Client: The target is the TnpV protein from Bacillota.

Target sequence: MRTEPLMNFSYRQGENGMMYPELQISENPQTDRMPVGRYGKLWKEYMMEKHPHRLSELVAQGKVKEVILKVDEEAEQRKERLIQQFLLKQPMPDTEDTMERAGHMNSLTKQAEEIVLDELVMKVR

Starting antibody Fv: VH: QVQLVQSGAEVKKPGASVKVSCKAFGYTFTHGGMHWVRQAPGQGLEWVGWIFPNDGKTRYAQKFQGRVTMTRDTSISTAYMELSRLRSDDTAVYYCARDNTRLDMAIDSWGQGTMVTVSS VL: DIQMTQSPSSVSASVGDRVTIACQASQYISNYLNWYQQRPGKAPQLLIYKASSLASGVPSRFSGSGSGTDFTLTINSLQPEDFATYYCQQSYSASDTFGGGTKLEIK

Backbone model:
């Protein structure tokens, strides 16, 4: 019996011209494994594509899940801090328009994600 | 390894404009903000403004609002500051300086400075 | 905007002395306070960020403290290369501001 892949990737171009994956994850409800975040999954896919020998070393050491969870934690914490730092220089617009406010936060989140992907996720460990 | 290299000294007359360039090396240009800070001879540091190279958004000190324009060209990792309607009290060294998000947006690298002299 | 007041404006000291420089913000800035050193004819250099964290390569004789509105830079056992001008800077608001500077001179 064939099992489907748990996730699919698409790519977008960031403001710096780099191609970044957009993670779309299909959950498999039959797994008993603790779910991993999207950044840890992206890191593993990056390693499979760009550093397969290093990933094999980590598999042999039994450390892949530990690294995935660390990447998840570091990436989410970094993203949150970046957004707060960006808000200092790029404050929320003085408006009642909820779409304009949401657009501002989406822009800052996108900027933060580009940095996080480059600094922490698409990196060999 | 981070290096900011600025354009050369300028001598201008009152009423003219000046455009100073700052080329960045050794980091991803779109990941850090760029400040412009000036220092008149024998005086302290004065913040002029800030640009985020990623999207080009700017913040200017109120004193310079309406006279300063900060831009960037991400294809050559270069920031620019243009100051118009120059007066003699704009005579100063103008620094570009990048902030570092890993240091909580502190400025951790400065250009060598560009002397702008405004005299009749 | 947020005003940064440094004191003293200048200080004379000898090699080996301890010097303390104060910086006061006109309103609450948490710990978003940075310190810079500027030697004559040179660009400023970051000494301390986030009130108390030493920048890379800065000797341990430099230390920073404070939060809220009152901040201090301390230089223990002055060395000849420490005679320079020191600036505080707040990065709490969208418009940064520098203190007026403290010139540290050889006695």
């Amino acid at each position: 019996m064939r099992t489907e892949p748990l996730m699919n990737f698409s790519y977008r171009q960031g403001e710096n011209g780099m191609m970044y994956p957009e993670l779309q994850i299909s959950e498999n409800p039959q797994t008993d494994r603790m779910p991993v975040g999207r950044y840890g999954k992206l890191w593993k896919e990056y390693m499979m594509e760009k550093h397969p020998h290093r990933l094999s070393e980590l598999v042999a050491q039994g450390k892949v899940k530990e690294v995935i969870l660390k990447v998840d934690e570091e990436a989410e914490q970094r993203k949150e801090r970046l957004i707060q730092q960006f808000l200092l220089k790029q404050p929320m617009p003085d408006t009642e328009d909820t779409m304009e406010r949401a657009g501002h936060m989406n822009s800052l989140t996108k900027q933060a994600e580009e940095i996080v992907l480059d600094e922490l996720v698409m990196k060999v460990r | 390894q981070v290096q900011l290299v600025q354009s050369g000294a300028e001598v201008k007359k009152p009423g003219a404009s000046v455009k100073v360039s700052c080329k960045a090396f050794g980091y991803t240009f779109t990941h850090g903000g760029m400040h412009w800070v000036r220092q008149a001879p024998g005086q302290g540091l004065e913040w002029v403004g800030w640009i985020f190279p990623n999207d080009g958004k700017t913040r200017y000190a109120q004193k310079f609002q309406g006279r300063v324009t900060m831009t960037r060209d991400t294809s050559i990792s270069t920031a620019y500051m243009e100051l118009s309607r120059l007066r003699s009290d704009d005579t100063a060294v103008y620094y570009c300086a990048r902030d570092n998000t890993r240091l909580d947006m502190a400025i951790d690298s400065w250009g060598q400075g560009t002397m702008v002299t405004v005299s009749s | 905007d947020i005003q940064m007041t440094q004191s003293p404006s200048s200080v004379s000291a000898s090699v080996g002395d301890r010097v303390t420089i104060a910086c006061q913000a006109s309103q609450y800035i948490s710990n978003y306070l940075n310190w810079y050193q500027q030697r004559p004819g040179k660009a400023p250099q970051l000494l301390i960020y986030k009130a108390s964290s030493l920048a890379s390569g800065v000797p341990s004789r430099f230390s920073g403290s404070g939060s809220g509105t009152d901040f201090t830079l301390t230089i223990n056992s002055l060395q000849p290369e420490d005679f320079a001008t020191y600036y505080c800077q707040q990065s709490y608001s969208a418009s940064d501001t520098f203190g007026g500077g403290t010139k540290l001179e050889i006695k």

Consultant: Every structure here is a prediction, and every outcome is inferred from those structures rather than measured.

Client: Numbering each chain sequentially, the first round changes heavy Asn54 to Val. What happens?

Consultant: Heavy Asn54, in CDR-H2, hydrogen bonds to target Glu114. The variant performs about level with the starting design in silico, so the start remains the running best. Valine cannot make that bond and only grazes Glu114, which suggests that the asparagine's bond contributes little.

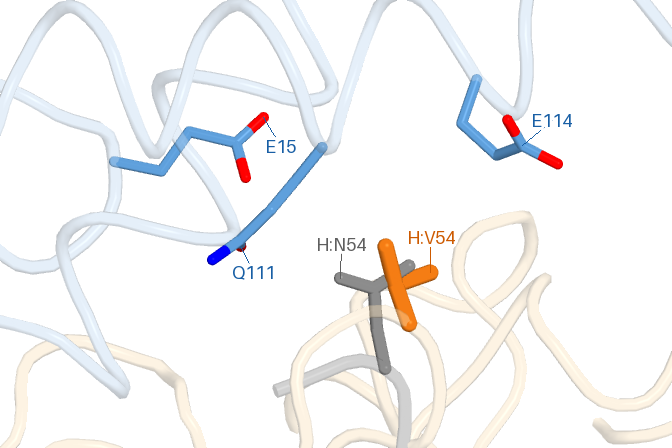
Heavy Asn54 to Val, with the old side chain in gray, the new one in orange, and target Glu15, Gln111 and Glu114 in blue. Only one of the repeated predictions is pictured each time, with dashes for its possible hydrogen bonds; some don't hold up in repeat predictions, and the text doesn't count them.

Client: What about heavy Thr101 to Leu?

Consultant: This CDR-H3 threonine rests against target Leu82. Its side chain hydrogen bonds to target Arg78, and its backbone to both Arg78 and Gln85. Leucine underperforms the running best in silico and is dropped.

It packs against target Leu82 and Phe86 and keeps the backbone bond to Gln85, while heavy Met105 gains contact with target Lys89. The bonds to Arg78 disappear, however. The longer side chain may shift the loop away from that arginine, at a cost the added packing does not repay.

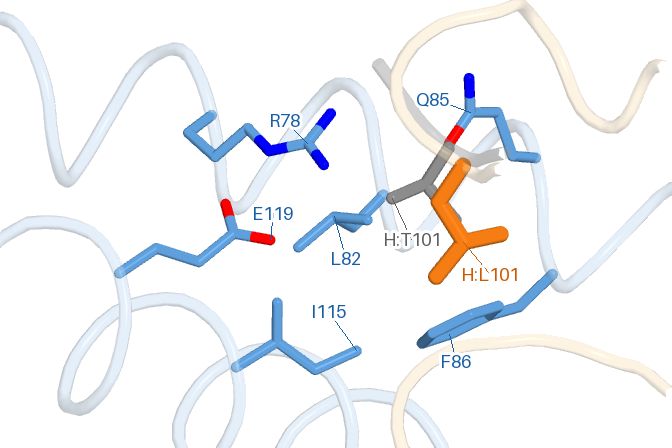
Heavy Thr101 to Leu, with target Arg78, Leu82, Gln85 and Phe86.

Client: How does heavy His31 to Ser fare?

Consultant: Heavy His31, in CDR-H1, lies against Ile115 and Asp118 on a target helix. Serine underperforms by a wide margin in silico, so histidine stays. The variant has no reliably predicted pose from which to read contacts. Plausibly, serine is too small to cover the surface that the ring occupies.

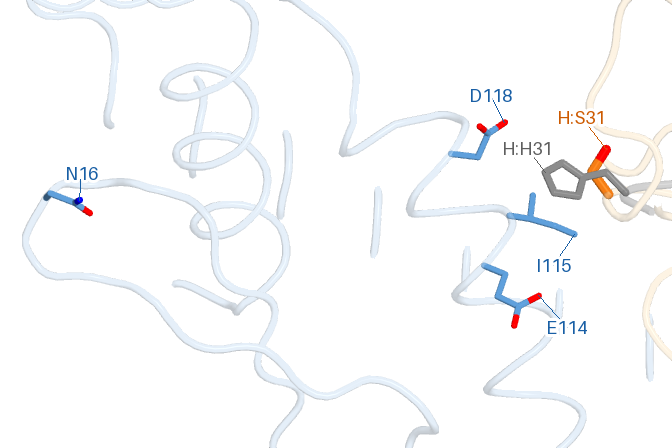
Heavy His31 to Ser, near target Glu114, Ile115 and Asp118.

Client: And heavy Thr28 to Arg?

Consultant: Heavy Thr28, also in CDR-H1, only brushes target Asp118. In silico the change makes little difference, and it is not kept. Arginine does form a salt bridge with Asp118. At the rim of an interface, competition from water and the cost of restraining a flexible side chain may cancel such a gain.

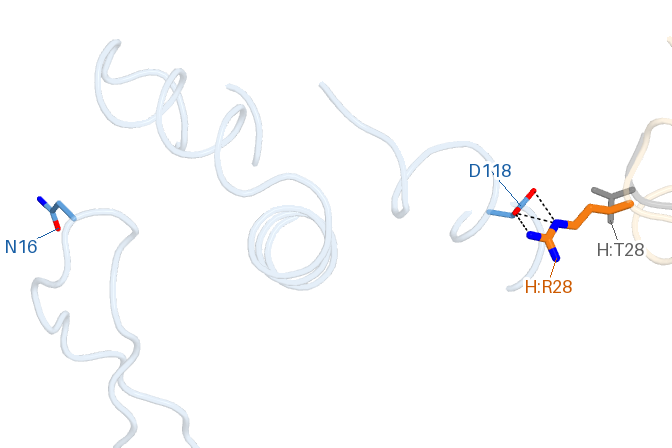
Heavy Thr28 to Arg, with target Asn16 and Asp118.

Client: The next round pairs heavy His31 to Lys with heavy Arg102 to Tyr. What do the predictions say?

Consultant: Heavy His31 covers target Ile115 and Asp118. Heavy Arg102, in CDR-H3, forms a salt bridge with target Glu119 but also sits near the like charge of target Arg78. The pair greatly underperforms the running best in silico, and both changes are discarded.

No dependable pose emerges. Lysine lacks the histidine's flat ring, and tyrosine gives up the salt bridge even as it removes the repulsion. Either could be responsible, and this round cannot separate them.

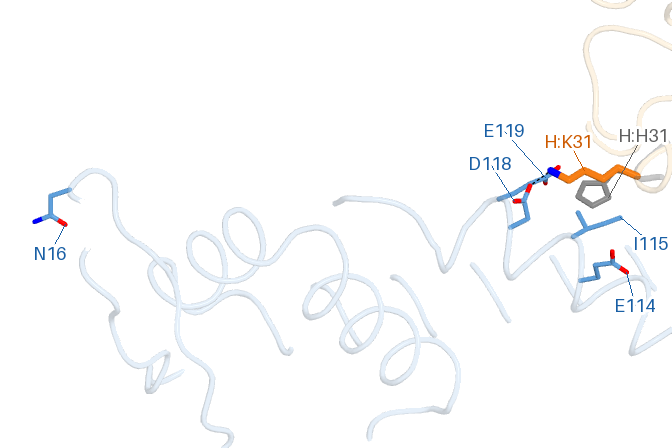
Heavy His31 to Lys, with target Ile115, Asp118 and Glu119.

Client: What comes of heavy His31 to Thr?

Consultant: This again replaces the ring lying on target Ile115 and Asp118. The variant underperforms severely in silico, leaving the running best as it is. Its placement on the target is uncertain too. Taken with serine, it suggests that a small polar side chain cannot substitute for the histidine's size and shape.

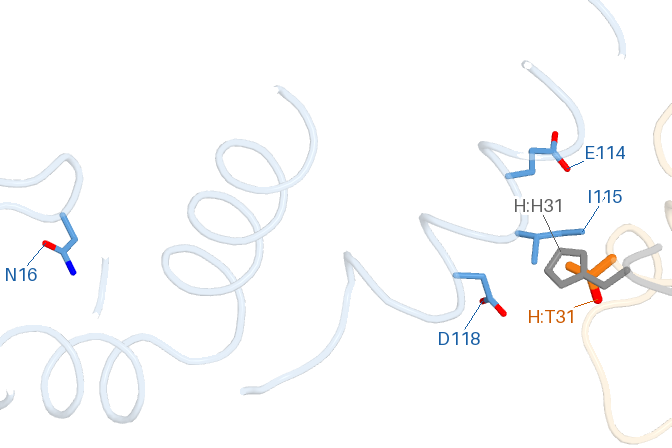
Heavy His31 to Thr, beside target Glu114, Ile115 and Asp118.

Client: How about heavy Phe52 to Tyr together with heavy Asn100 to Asp?

Consultant: Heavy Phe52, in CDR-H2, contacts target Phe86 and Gln111, while heavy Asn100, in CDR-H3, has no consistent partner on the target. Together the changes underperform in silico, and neither is retained.

Tyrosine keeps the same partners and aspartate finds none, so the contacts do not explain the loss. Burying a hydroxyl could be costly, as could adding a charge within the loop, but both are guesses.

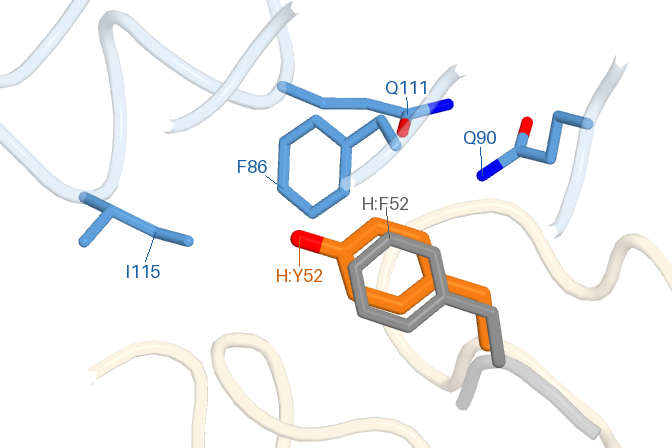
Heavy Phe52 to Tyr, among target Phe86, Gln90, Gln111 and Ile115.

Client: What does heavy Asp104 to Gly do?

Consultant: Heavy Asp104, in CDR-H3, hydrogen bonds to target Gln85. With glycine there, the design heavily underperforms in silico, so aspartate remains. The complex cannot be modelled with confidence. Glycine removes the bonding side chain and frees the backbone, so it may both cost a contact and loosen the loop.

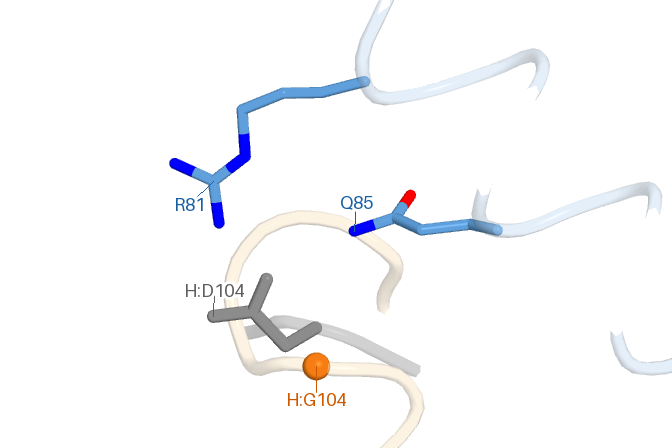
Heavy Asp104 to Gly, with the variant laid onto the earlier design's pose beside target Arg81 and Gln85.

Client: Next come heavy Asn54 to Phe and light Ala94 to Pro. How do they fare?

Consultant: Heavy Asn54 has its hydrogen bond to target Glu114. Light Ala94, in CDR-L3, touches target Lys89 and bonds to it through the backbone. This combination outperforms the starting design in silico and becomes the running best.

Phenylalanine trades the hydrogen bond for packing along target Lys110, Gln111 and Glu114, whose side chains offer nonpolar stems beneath polar tips. Proline preserves the Lys89 contacts, adds target Pro91 and may stiffen its loop. Broader packing is a likely reason, though neither change can be credited alone.

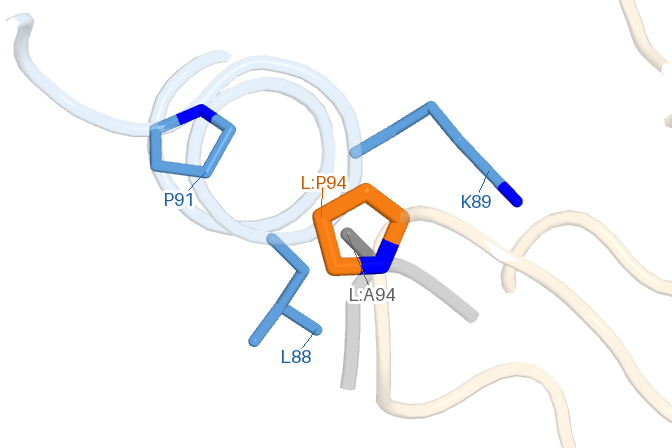
Light Ala94 to Pro, with target Leu88, Lys89 and Pro91.

Client: From there, what about heavy Phe54 to Trp?

Consultant: The phenylalanine lies across target Lys110, Gln111 and Glu114. Tryptophan outperforms it in silico and joins light Pro94 in the running best.

The larger ring keeps those contacts, reaches target Glu15 and hydrogen bonds to Glu114. It probably suits this spot because it combines a broad face with an NH donor. Asparagine offers only the donor, phenylalanine only the face, and valine neither.

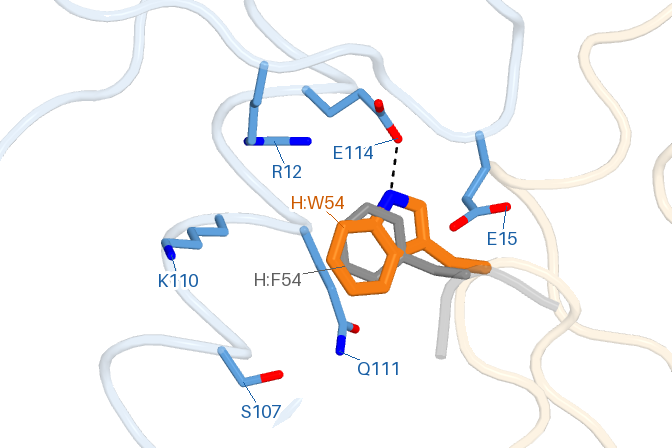
Heavy Phe54 to Trp, with target Glu15, Lys110, Gln111 and Glu114.

Client: And heavy Lys57 to Ser?

Consultant: This CDR-H2 lysine makes glancing contact with target Gln90, His104 and Ser107. In silico, serine underperforms the running best, and lysine is retained. Only a faint touch on Gln90 survives, and heavy Thr30 loses its packing against target Glu15. The lysine's reach may help seat the antibody, although such light contacts are a thin explanation.

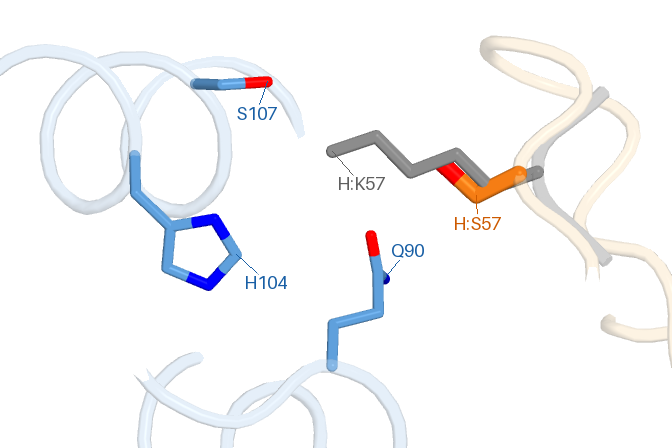
Heavy Lys57 to Ser, near target Gln90, His104 and Ser107.

Client: What happens with light Pro94 to Arg plus light Asp96 to Asn?

Consultant: Light Pro94 sits against target Lys89 and Pro91, with a backbone bond to Lys89. Light Asp96, also in CDR-L3, forms a salt bridge with that same lysine. The variant falls far behind, underperforming the running best in silico, and is set aside.

Arginine preserves the proline's contacts, but asparagine reduces the salt bridge to a neutral hydrogen bond. Removing a negative charge while adding a positive one probably makes the loop less welcoming to Lys89. How much each change contributes is unknown.

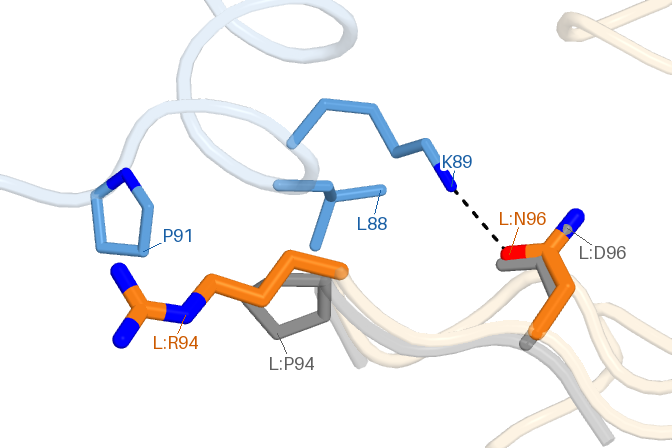
Light Pro94 to Arg and light Asp96 to Asn, with target Leu88, Lys89 and Pro91.

Client: How does heavy Gly33 to Ala turn out?

Consultant: Heavy Gly33, in CDR-H1, makes no lasting contact with the target. The alanine variant outperforms in silico and takes over as the running best.

Alanine has no regular target partner either, but contacts shift elsewhere. Heavy Phe52 leaves target Gln111 for Lys89 and Gln90, and heavy Thr101 gains target Phe86. Heavy Thr28 loses its contact with target Asn16, and heavy Asp55 its bond to Gln111. The benefit seems indirect, perhaps because the methyl group restricts the backbone or nudges neighboring loops.

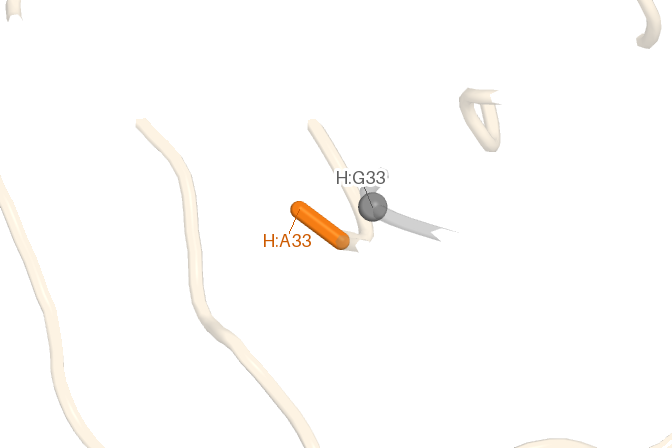
Heavy Gly33 to Ala, with no target residue close enough to be drawn.

Client: What about heavy Thr101 to Val with light Pro94 to Ala?

Consultant: Heavy Thr101 now bonds to target Arg78 through both side chain and backbone, and leans on Leu82 and Phe86. Light Pro94 contacts target Lys89 and Pro91. The result is roughly a tie in silico, so the running best stands.

Valine keeps the backbone bond to Arg78 and packs against target Ile115 instead. Alanine still touches Lys89, loses Pro91 and makes a backbone-to-backbone bond with target Leu88. Elsewhere, heavy Trp50 loses target Gln90, and heavy Arg102 is no longer close to Arg78. Gains and losses may cancel. Valine is about the size of threonine, which could explain why the Arg78 backbone bond survives here but not with leucine.

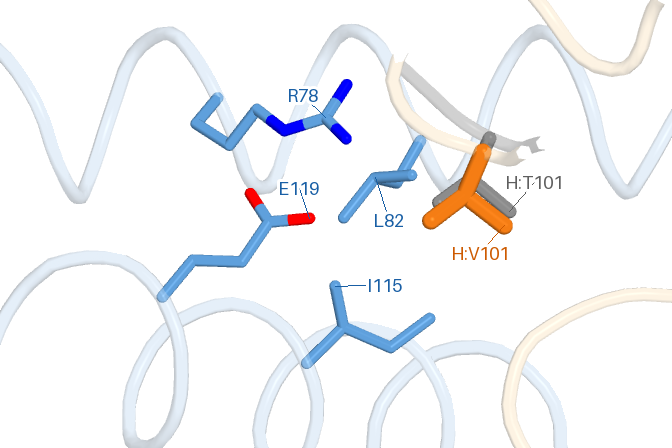
Heavy Thr101 to Val, with the old binder laid onto the new pose beside target Arg78, Leu82, Ile115 and Glu119.

Client: Which design is best overall?

Consultant: The one carrying heavy Gly33 to Ala, heavy Asn54 to Trp and light Ala94 to Pro. It far outperforms the start in silico, and its interface is predicted with confidence.

Final design: VH: QVQLVQSGAEVKKPGASVKVSCKAFGYTFTHGAMHWVRQAPGQGLEWVGWIFPWDGKTRYAQKFQGRVTMTRDTSISTAYMELSRLRSDDTAVYYCARDNTRLDMAIDSWGQGTMVTVSS VL: DIQMTQSPSSVSASVGDRVTIACQASQYISNYLNWYQQRPGKAPQLLIYKASSLASGVPSRFSGSGSGTDFTLTINSLQPEDFATYYCQQSYSPSDTFGGGTKLEIK

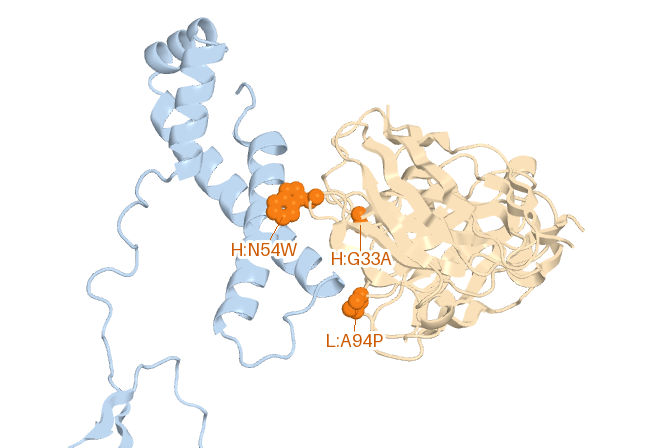
The whole final complex, with the target in pale blue, the antibody in pale orange and the side chains that differ from the start as orange spheres.

Client: So what does this target want from a binder?

Consultant: The predictions favor rings laid against its helices: histidine at heavy 31 over target Ile115 and Asp118, and a large aromatic with a donor at heavy 54, along target Ser107, Lys110, Gln111 and Glu114. Heavy Trp50 and Phe52 cover target Lys89 and Gln90, while light Tyr32 and Tyr92 meet target Leu88.

They also favor well-placed polar partners: heavy Asp104 for target Gln85, a threonine-sized residue at heavy 101 beside target Arg78, and probably light Asp96 for target Lys89. Alanine is preferred to glycine at heavy 33, and lysine to serine at heavy 57. Proline fits at light 94 and heavy Arg102 pairs with target Glu119, though neither contribution is isolated.

They argue against shrinking heavy His31, putting glycine at heavy 104 or leucine at heavy 101, and making CDR-L3 more positive around target Lys89. An extra salt bridge at the rim, as at heavy 28, brings no clear predicted gain.